The target is a SWIM-type domain-containing protein from the Asgard archaea, and the sequence shown may be just one domain of it. Its site combines strand and loop residues, a largely hydrophobic stretch of helix, and the end of the chain.

Target sequence: MTENKSNKSDMLTSKSYETFPKIIDYIKKGSKLSIKEIEQLEALFGDRVKKALELVGANRVKKYIFNPSGIIRWVVNGHRNDYLILEHSFCSCKDFLFHALMKKSIPSCYHLLAREIAGRTEKYDTIQIDDADYQTFMEELL

Starting design, a 92-residue helical minibinder: DDDEEDEEFAEDFIEYMRRVIKEAAAKDELDAKDMIYAFAKTILNMIDDDPEAVKLFAKIERLLDERRFEEAIEALKMIFKILLRKFRKKKQ

The two are predicted to dock like this:
Amino acid sequence: MTENKSNKSDMLTSKSYETFPKIIDYIKKGSKLSIKEIEQLEALFGDRVKKALELVGANRVKKYIFNPSGIIRWVVNGHRNDYLILEHSFCSCKDFLFHALMKKSIPSCYHLLAREIAGRTEKYDTIQIDDADYQTFMEELL
Amino acid sequence: DDDEEDEEFAEDFIEYMRRVIKEAAAKDELDAKDMIYAFAKTILNMIDDDPEAVKLFAKIERLLDERRFEEAIEALKMIFKILLRKFRKKKQ
Repeated sequence: MTENKSNKSDMLTSKSYETFPKIIDYIKKGSKLSIKEIEQLEALFGDRVKKALELVGANRVKKYIFNPSGIIRWVVNGHRNDYLILEHSFCSCKDFLFHALMKKSIPSCYHLLAREIAGRTEKYDTIQIDDADYQTFMEELL
Repeated sequence: DDDEEDEEFAEDFIEYMRRVIKEAAAKDELDAKDMIYAFAKTILNMIDDDPEAVKLFAKIERLLDERRFEEAIEALKMIFKILLRKFRKKKQ
């Protein structure tokens, strides 16, 4: 019984984890996603790609630059909540914790996917904010 | 046996945390304090009214202020195990 050993769960999760960073790195900076790139993402994320593209197209990915420190924080404006994104590895939404980290049924939530796409395609708003507001910013988002 | 599964999930989560922090430190793009804080607070927000989780979070805050990150990560593991137990009970 070789075809359905825990391989389906481990293999899908393992391949998604290893392949997702490679796909994102493949997307050329400052360019639109090609149909091929979208299809590659859909193989890993399914319908979450459409949701991520909708967020990017609706200008919901924000890059906050804190001055004078230069600290950068990314936020995705969801329908009901705003979500903090840290690097390539954290989103404050429930989908990230429960489905990406705990269940490992998806490589990432669609908010983190949207941030990755927005960053690579350079389709986001930049907001300048004072370092003095950093603690409040983090507290309100968390 | 449920406790053993929770321990395995918690260890996998902590290994993920360590990898993320190591990668971020290599790029000088993230303060380990902020990453640990964000995970801890996000998990705490998903645990309704649990005094042990609140106490652990306060401990994490102190440890982060003292830059004792490995101890903070161990406390984070304990909060994560509380979440796993509550998640398991709700599924029953």

All structures and binding outcomes here come from computation, and none from measurement. Each round mutates the parent sequence, meaning the best design so far, and its mutations are dropped unless stated otherwise. Residues belong to the binder unless marked as the target's.

Round 1. Asp34, in helix 2, forms a salt bridge with target Arg73, hydrogen-bonds to target Tyr134, and lies against that ring and target Met138. What does p.Asp34His do?

Result: The variant ranks lower. Histidine hydrogen-bonds to target Arg73 and Tyr134 but loses the salt bridge and the methionine contact. A neutral hydrogen bond is probably a poor substitute for a charge pair here.

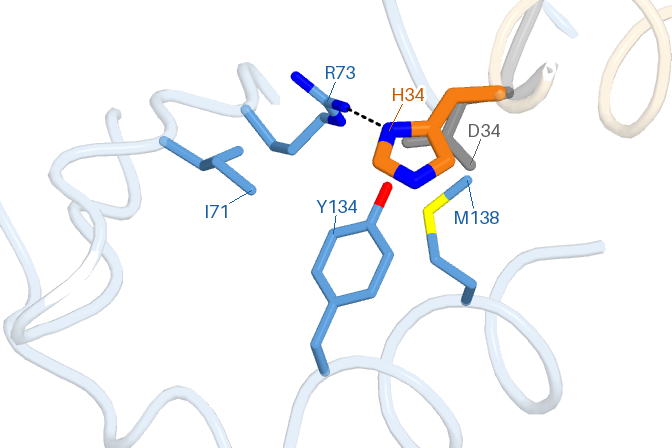
p.Asp34His beside target Arg73, Tyr134 and Met138, with the old side chain gray, the new one orange and target residues blue. Here and below, any dashes link polar atoms that lie close in one sampled model; a bond that most other predictions lack is treated as absent in the text.

Round 2. Phe39, also in helix 2, nestles against target Phe90, Phe96 and Leu101. How does p.Phe39Lys fare?

Result: It is predicted to bind far more weakly. Lysine keeps only target Phe90, and Val20, Met35 and Ile43 lose contacts too. Putting a charge among hydrophobic groups, with no acidic partner, is the likely cost.

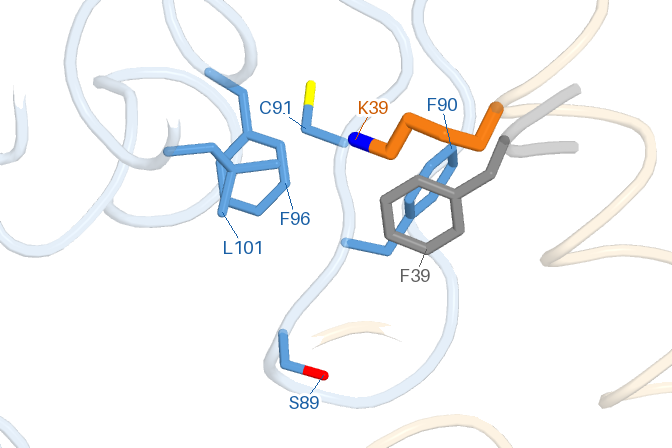
p.Phe39Lys near target Phe90, Phe96 and Leu101.

Round 3. Phe13 in helix 1 grazes target Leu101, and Phe80 in helix 4 rests on target Met102. What happens when p.Phe13Asp and p.Phe80Gln accompany p.Asp34Glu and p.Phe39Met, at the positions just described?

Result: The design comes out far behind in the prediction. The binder shifts, and although Asp13 hydrogen-bonds to the backbone of target Met102, Glu34 makes no salt bridge, Met39 keeps only target Phe90, and Gln80 scarcely reaches the target. Any of these changes could contribute.

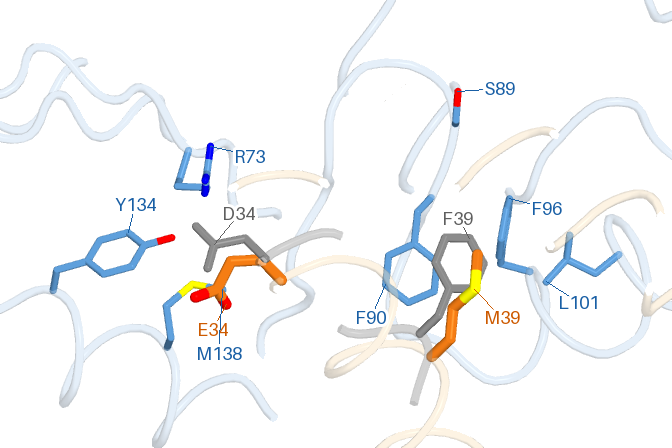
p.Asp34Glu and p.Phe39Met with target Arg73, Phe90, Phe96 and Tyr134.

Round 4. Phe9 brushes target Met102, Asp12 has no steady partner, Leu30 lies against target Glu87, and Phe39 sits in its hydrophobic patch. What follows from p.Phe9Tyr, p.Asp12Glu, p.Leu30Met and p.Phe39Leu?

Result: The set is predicted to destabilize the complex. Tyr9 hydrogen-bonds to the backbone of target Met102 and Glu12 pairs with target Lys104, but Met30 only grazes target Ile71 and Leu39 retains just target Phe90. The new polar links apparently fail to offset thinner packing.

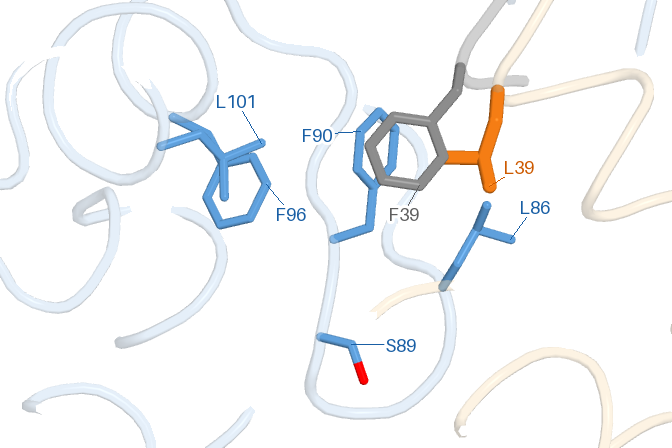
p.Phe39Leu near target Phe90, Phe96 and Leu101.

Round 5. Lys27 skims target His88, and Ala38 fits against target Phe90 and Leu142, between Asp34's salt bridge and Phe39's patch. How do p.Lys27Arg, p.Asp34Asn, p.Ala38Leu and p.Phe39Tyr fare together?

Result: They rank far lower, with no reliable binding pose to read contacts from. Lost charge at position 34 and crowding at 38 are plausible but untested causes.

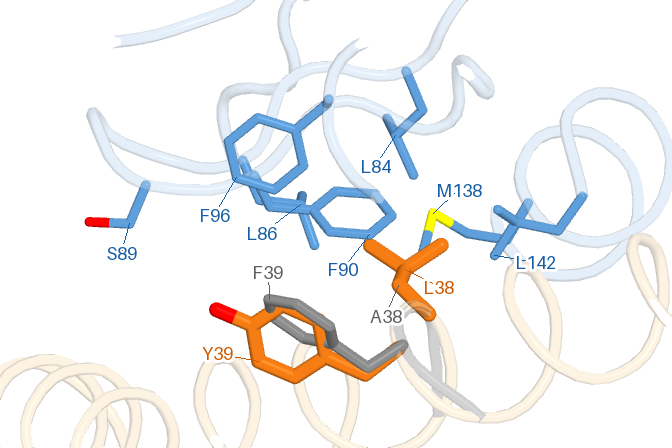
p.Phe39Tyr and p.Ala38Leu, overlaid on the parent's pose near target Phe90, Phe96 and Leu142.

Round 6. Thr42, in helix 2, touches target Phe90 and Ser92. What is the effect of p.Thr42Ile?

Result: Predicted binding is weaker. Isoleucine keeps those partners and adds target Leu142, but Val20, Met35 and Leu83 each lose packing. The larger branched side chain may disturb how its neighbors sit.

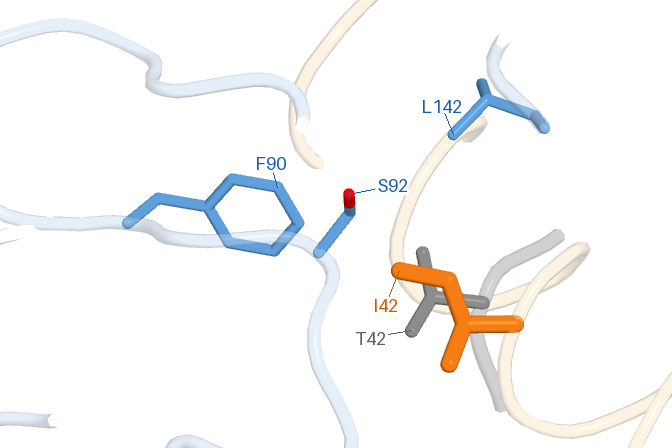
p.Thr42Ile with target Phe90, Ser92 and Leu142.

Round 7. Tyr16 hydrogen-bonds to the backbone of target Ser89 and leans on target Leu101. Phe80 rests on target Met102, which Phe9 and Leu84 only brush. What comes of p.Phe9Tyr, p.Tyr16Gln, p.Phe80Arg and p.Leu84Tyr?

Result: This variant falls behind in the prediction, and its pose moves. Tyr84 settles on target Met102, but Tyr9 and Arg80 find no steady partner, and Gln16 merely grazes target Tyr17. Giving up aromatic packing at 16 and 80 may be responsible.

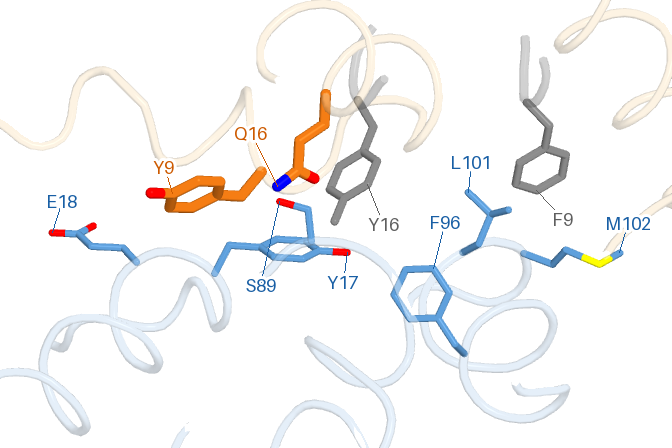
p.Tyr16Gln and p.Phe9Tyr near target Tyr17, Ser89, Leu101 and Met102.

Round 8. Tyr37, in helix 2, lies on target Leu142, Phe39 occupies its patch, and Phe9 and Leu84 skim target Met102. Where do p.Phe9Leu, p.Tyr37Trp, p.Phe39Leu and p.Leu84Ser leave the design?

Result: It ranks about level with the parent sequence. Trp37 spreads across target Met138, Glu139 and Leu142, while Leu39 keeps only target Phe90 and Ala38 loses target Leu142. Positions 9 and 84 stay peripheral. Gains and losses may cancel.

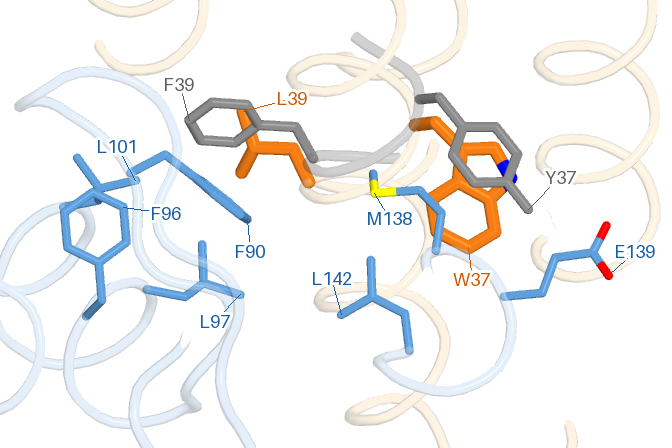
p.Phe39Leu and p.Tyr37Trp with target Phe90, Met138, Glu139 and Leu142.

Round 9. Phe39 still meets target Phe90, Phe96 and Leu101. What does p.Phe39His do?

Result: It is predicted to stabilize the complex and joins the parent sequence. Histidine packs only against target Phe90, Met35 moves from that residue toward target Glu87 and Ser89, and Leu83 gains target Met102. Lysine kept the same partner, so packing alone does not explain the difference. A compact, polar, mostly uncharged ring may suit this spot beside the target's strand.

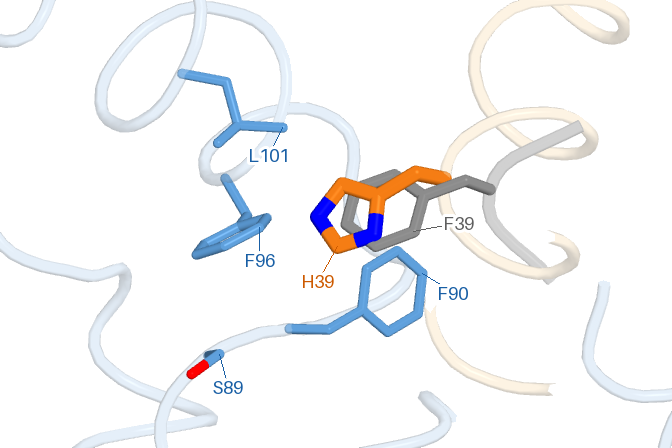
p.Phe39His near target Ser89, Phe90, Phe96 and Leu101.

Round 10. Asn45, in helix 2, now makes only glancing contact with target Leu142. How does p.Asn45Asp compare?

Result: The mutant ranks lower. Aspartate touches just as lightly and Met46 gains target Leu97, so the contacts offer no explanation. Repulsion from the carboxylate ending the modelled target chain is one possibility.

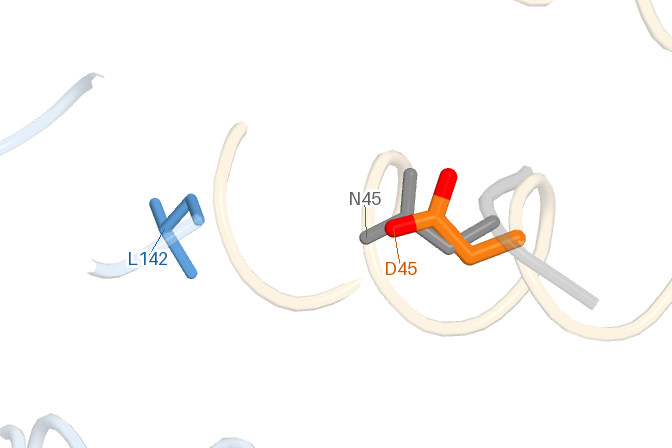
p.Asn45Asp beside target Leu142.

Round 11. Asp31, in helix 2, forms a salt bridge with target Arg73 but sits near the like-charged target Glu87. What about p.Asp31Tyr?

Result: Predicted binding is essentially unchanged. Tyrosine lies against target Arg73 and Leu86. It removes both an attraction and a repulsion, which may roughly balance.

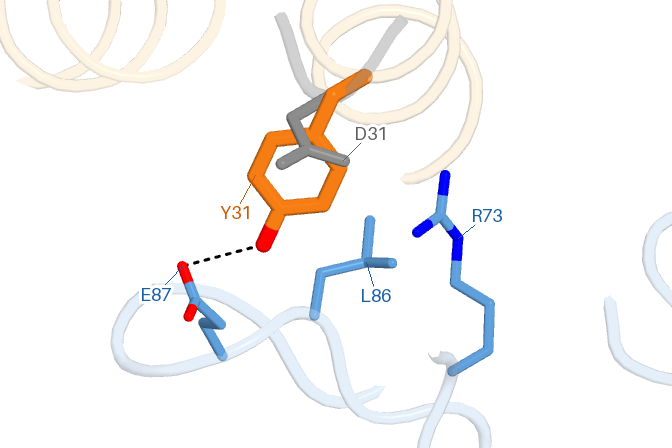
p.Asp31Tyr with target Arg73, Leu86 and Glu87.

Round 12. Phe9 rests on target Met102 and Leu84 grazes it. Thr42 touches target Phe90 and Ser92, and the binder's Phe87 covers target Phe98 and Met102. What happens with p.Phe9Ile, p.Thr42Gln, p.Leu84Val and p.Phe87Glu?

Result: The variant is predicted to bind more tightly, and all four mutations enter the parent sequence. Gln42 keeps threonine's partners, reaches target Leu97, and hydrogen-bonds to the backbone of target Cys91 and Cys93. Val84 packs against target Met102 as Ile9 withdraws, and the binder's Glu87 retains phenylalanine's partners. Glutamine's long reach and amide tip are an appealing explanation, but its share is not isolated.

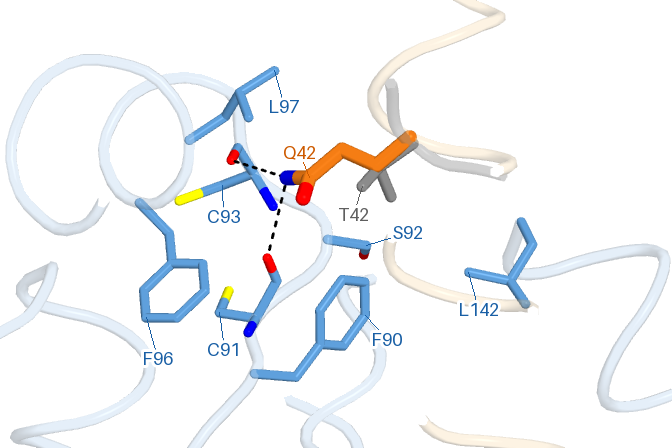
p.Thr42Gln among target Phe90, Cys91, Ser92, Cys93 and Leu97.

Round 13. Ile9 and Phe13 skim target Met102 and Leu101, respectively. Leu30 now lies against target Ile71 and Tyr134, and Leu83 against target Leu97, Phe98 and Met102. How do p.Ile9Ser, p.Phe13Val, p.Leu30Ala and p.Leu83Phe fare?

Result: They come out behind in the prediction. Val13 engages target Leu101 and Phe83 keeps leucine's partners, but Ser9 and Ala30 contribute little. Lys27 loses a salt bridge to target Glu87, and positions 84 and 87 leave target Met102. Both the smaller residue at 30 and the bulkier one at 83 could matter.

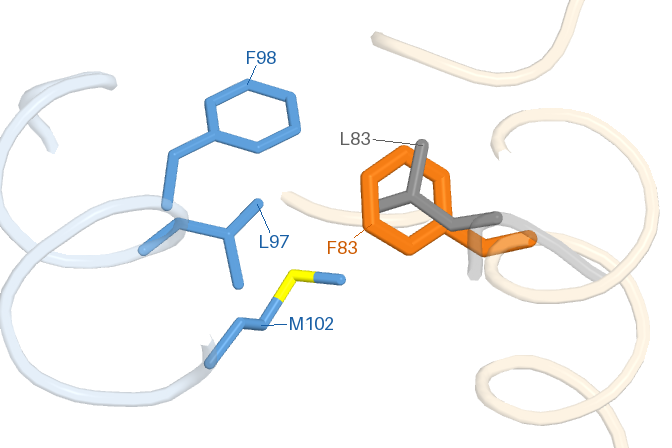
p.Leu83Phe against target Leu97, Phe98 and Met102.

Round 14. Tyr16, in helix 1, now just leans on target Leu101. What does p.Tyr16Arg change?

Result: The ranking stays about the same. Arginine keeps that contact, adds target Tyr17 and hydrogen-bonds to the backbone of target Ser89. Its long hydrocarbon stem can probably stand in for the ring.

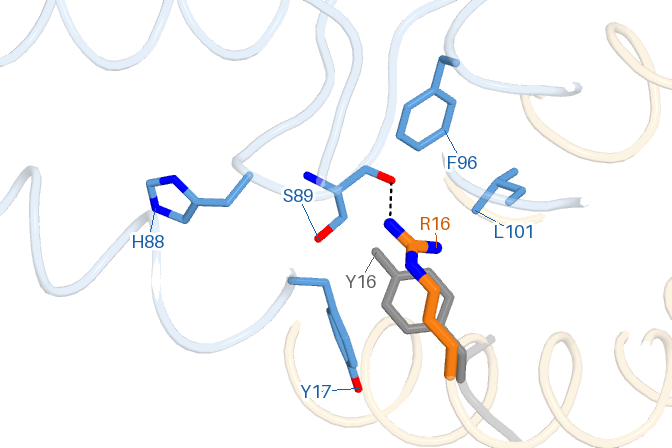
p.Tyr16Arg near target Tyr17, Ser89 and Leu101.

Round 15. Phe13 grazes target Leu101, Tyr37 lies on target Leu142, and Val84 and the binder's Glu87 touch target Met102, the latter also meeting target Phe98. What follows from p.Phe13Ile, p.Tyr37Trp, p.Val84Ile and p.Glu87Val?

Result: Together they are predicted to destabilize the complex. Ile13 and Trp37 broaden their contacts, but Ile84 and Val87 hardly reach the target, Lys27's salt bridge disappears, and Ala38 again loses target Leu142. Looser packing along helix 4 may outweigh the gains.

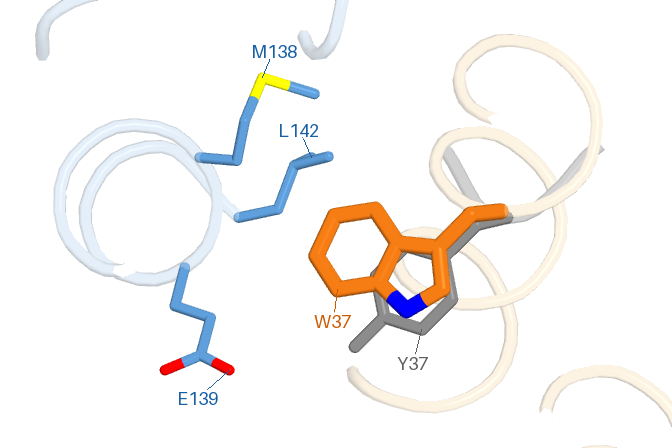
p.Tyr37Trp with target Met138, Glu139 and Leu142.

Round 16. Val20, in helix 1, sits against target Ser89. What is the effect of p.Val20Ala?

Result: The prediction comes out roughly even. Alanine scarcely reaches the serine, and Gln42 loses its hydrogen bond to target Cys91. Tyr16 takes up contact with the serine, perhaps compensating.

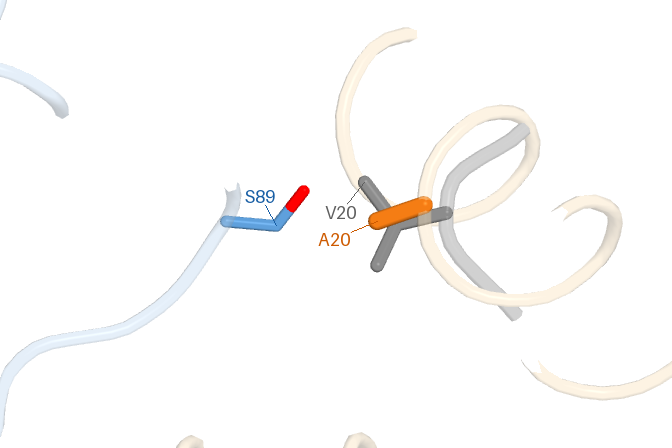
p.Val20Ala beside target Ser89.

Round 17. Asp34 holds target Arg73, Tyr134 and Met138, Ile43 brushes target Leu97, and Phe80 and Val84 rest on target Met102. How do p.Asp34Leu, p.Ile43His, p.Phe80Lys and p.Val84Gln compare?

Result: The variant ranks far lower, and no trustworthy pose emerges. A hydrophobic residue replaces a charge partner while polar ones replace hydrophobic packing, so several mismatches probably add up.

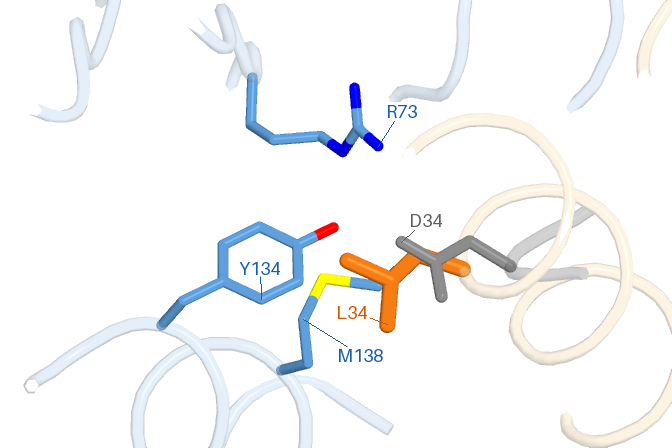
p.Asp34Leu, overlaid on the parent's pose near target Arg73, Tyr134 and Met138.

Round 18. Asp48 sits in a loop without any lasting target contact. What does p.Asp48Pro do?

Result: Predicted affinity holds about steady. Proline also stays clear of the target, and the loop apparently accommodates its rigid ring.

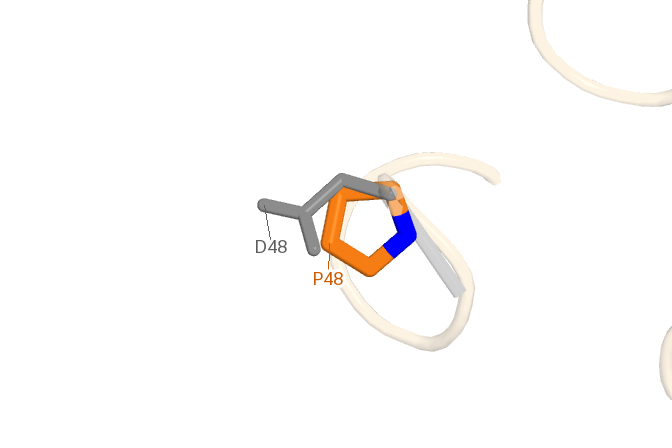
p.Asp48Pro, with no target residue close enough to draw.

Round 19. Phe13 and Asn45 skim target Leu101 and Leu142, respectively. Gln42 bonds to the target's backbone, and Leu83 meets target Leu97, Phe98 and Met102. What comes of p.Phe13Leu, p.Gln42Ile, p.Asn45Asp and p.Leu83Asn?

Result: The design is predicted to bind far more weakly. Leu13 engages target Leu101 and Asp45 stays peripheral, while Ile42 packs without hydrogen bonds and Asn83 keeps only target Met102. Ile42 and Asp45 each ranked lower alone in earlier backgrounds, so the blame is probably shared.

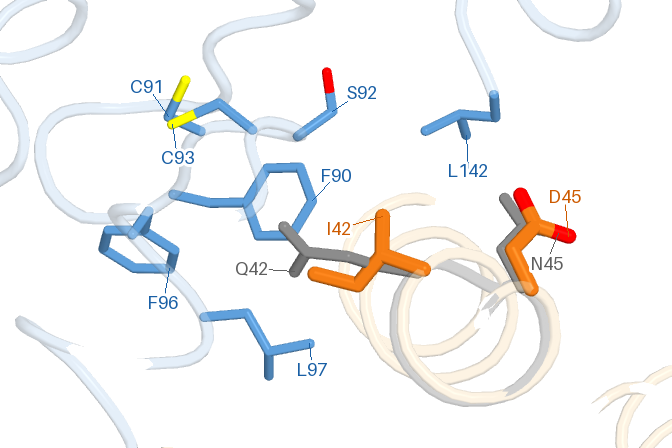
p.Gln42Ile and p.Asn45Asp near target Cys91, Cys93, Leu97 and Leu142.

The best design is the one from round 12, carrying p.Phe9Ile, p.Phe39His, p.Thr42Gln, p.Leu84Val and p.Phe87Glu. It ranks far higher than the start, and its interface is predicted with confidence.

Final sequence: DDDEEDEEIAEDFIEYMRRVIKEAAAKDELDAKDMIYAHAKQILNMIDDDPEAVKLFAKIERLLDERRFEEAIEALKMIFKILVRKERKKKQ

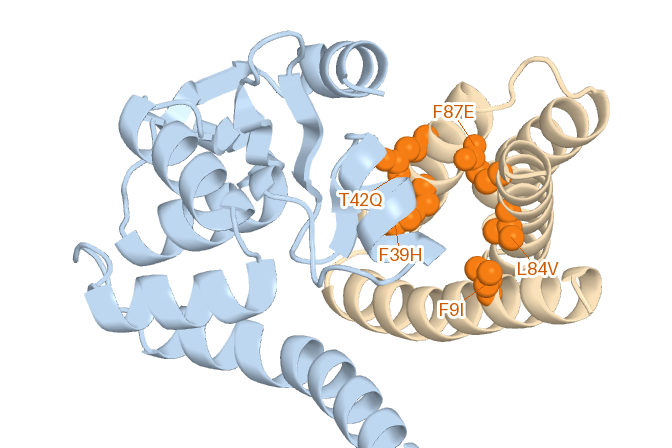
The final complex, with the target pale blue, the binder pale orange and side chains that differ from the start as orange spheres.

The predictions favor a binder whose helix 2 carries the polar contacts. They prefer aspartate at 34, facing target Arg73 and Tyr134, and histidine at 39, which lies on target Phe90 and, in the final model, hydrogen-bonds to the backbone of target Ser89. They also favor glutamine at 42, reaching the backbone of target Cys91 and Cys93, though it arrived with other mutations.

Around these, the favored design packs Leu30 against target Ile71 and Tyr134, and a small Ala38 against target Phe90 and Leu142. Phe80, Leu83 and Val84 supply hydrophobic cover for the target helix bearing Leu97, Phe98 and Met102. The support for these choices comes only from combined mutations. Positions 16, 20, 31 and 48 each tolerate the substitution tried alone.

The predictions argue against losing the aspartate at 34, and against lysine at 39, isoleucine at 42 and aspartate at 45. Less directly, they disfavor polar residues at 80 and 83. Added contacts alone are a poor guide, since several variants gain them and still rank lower.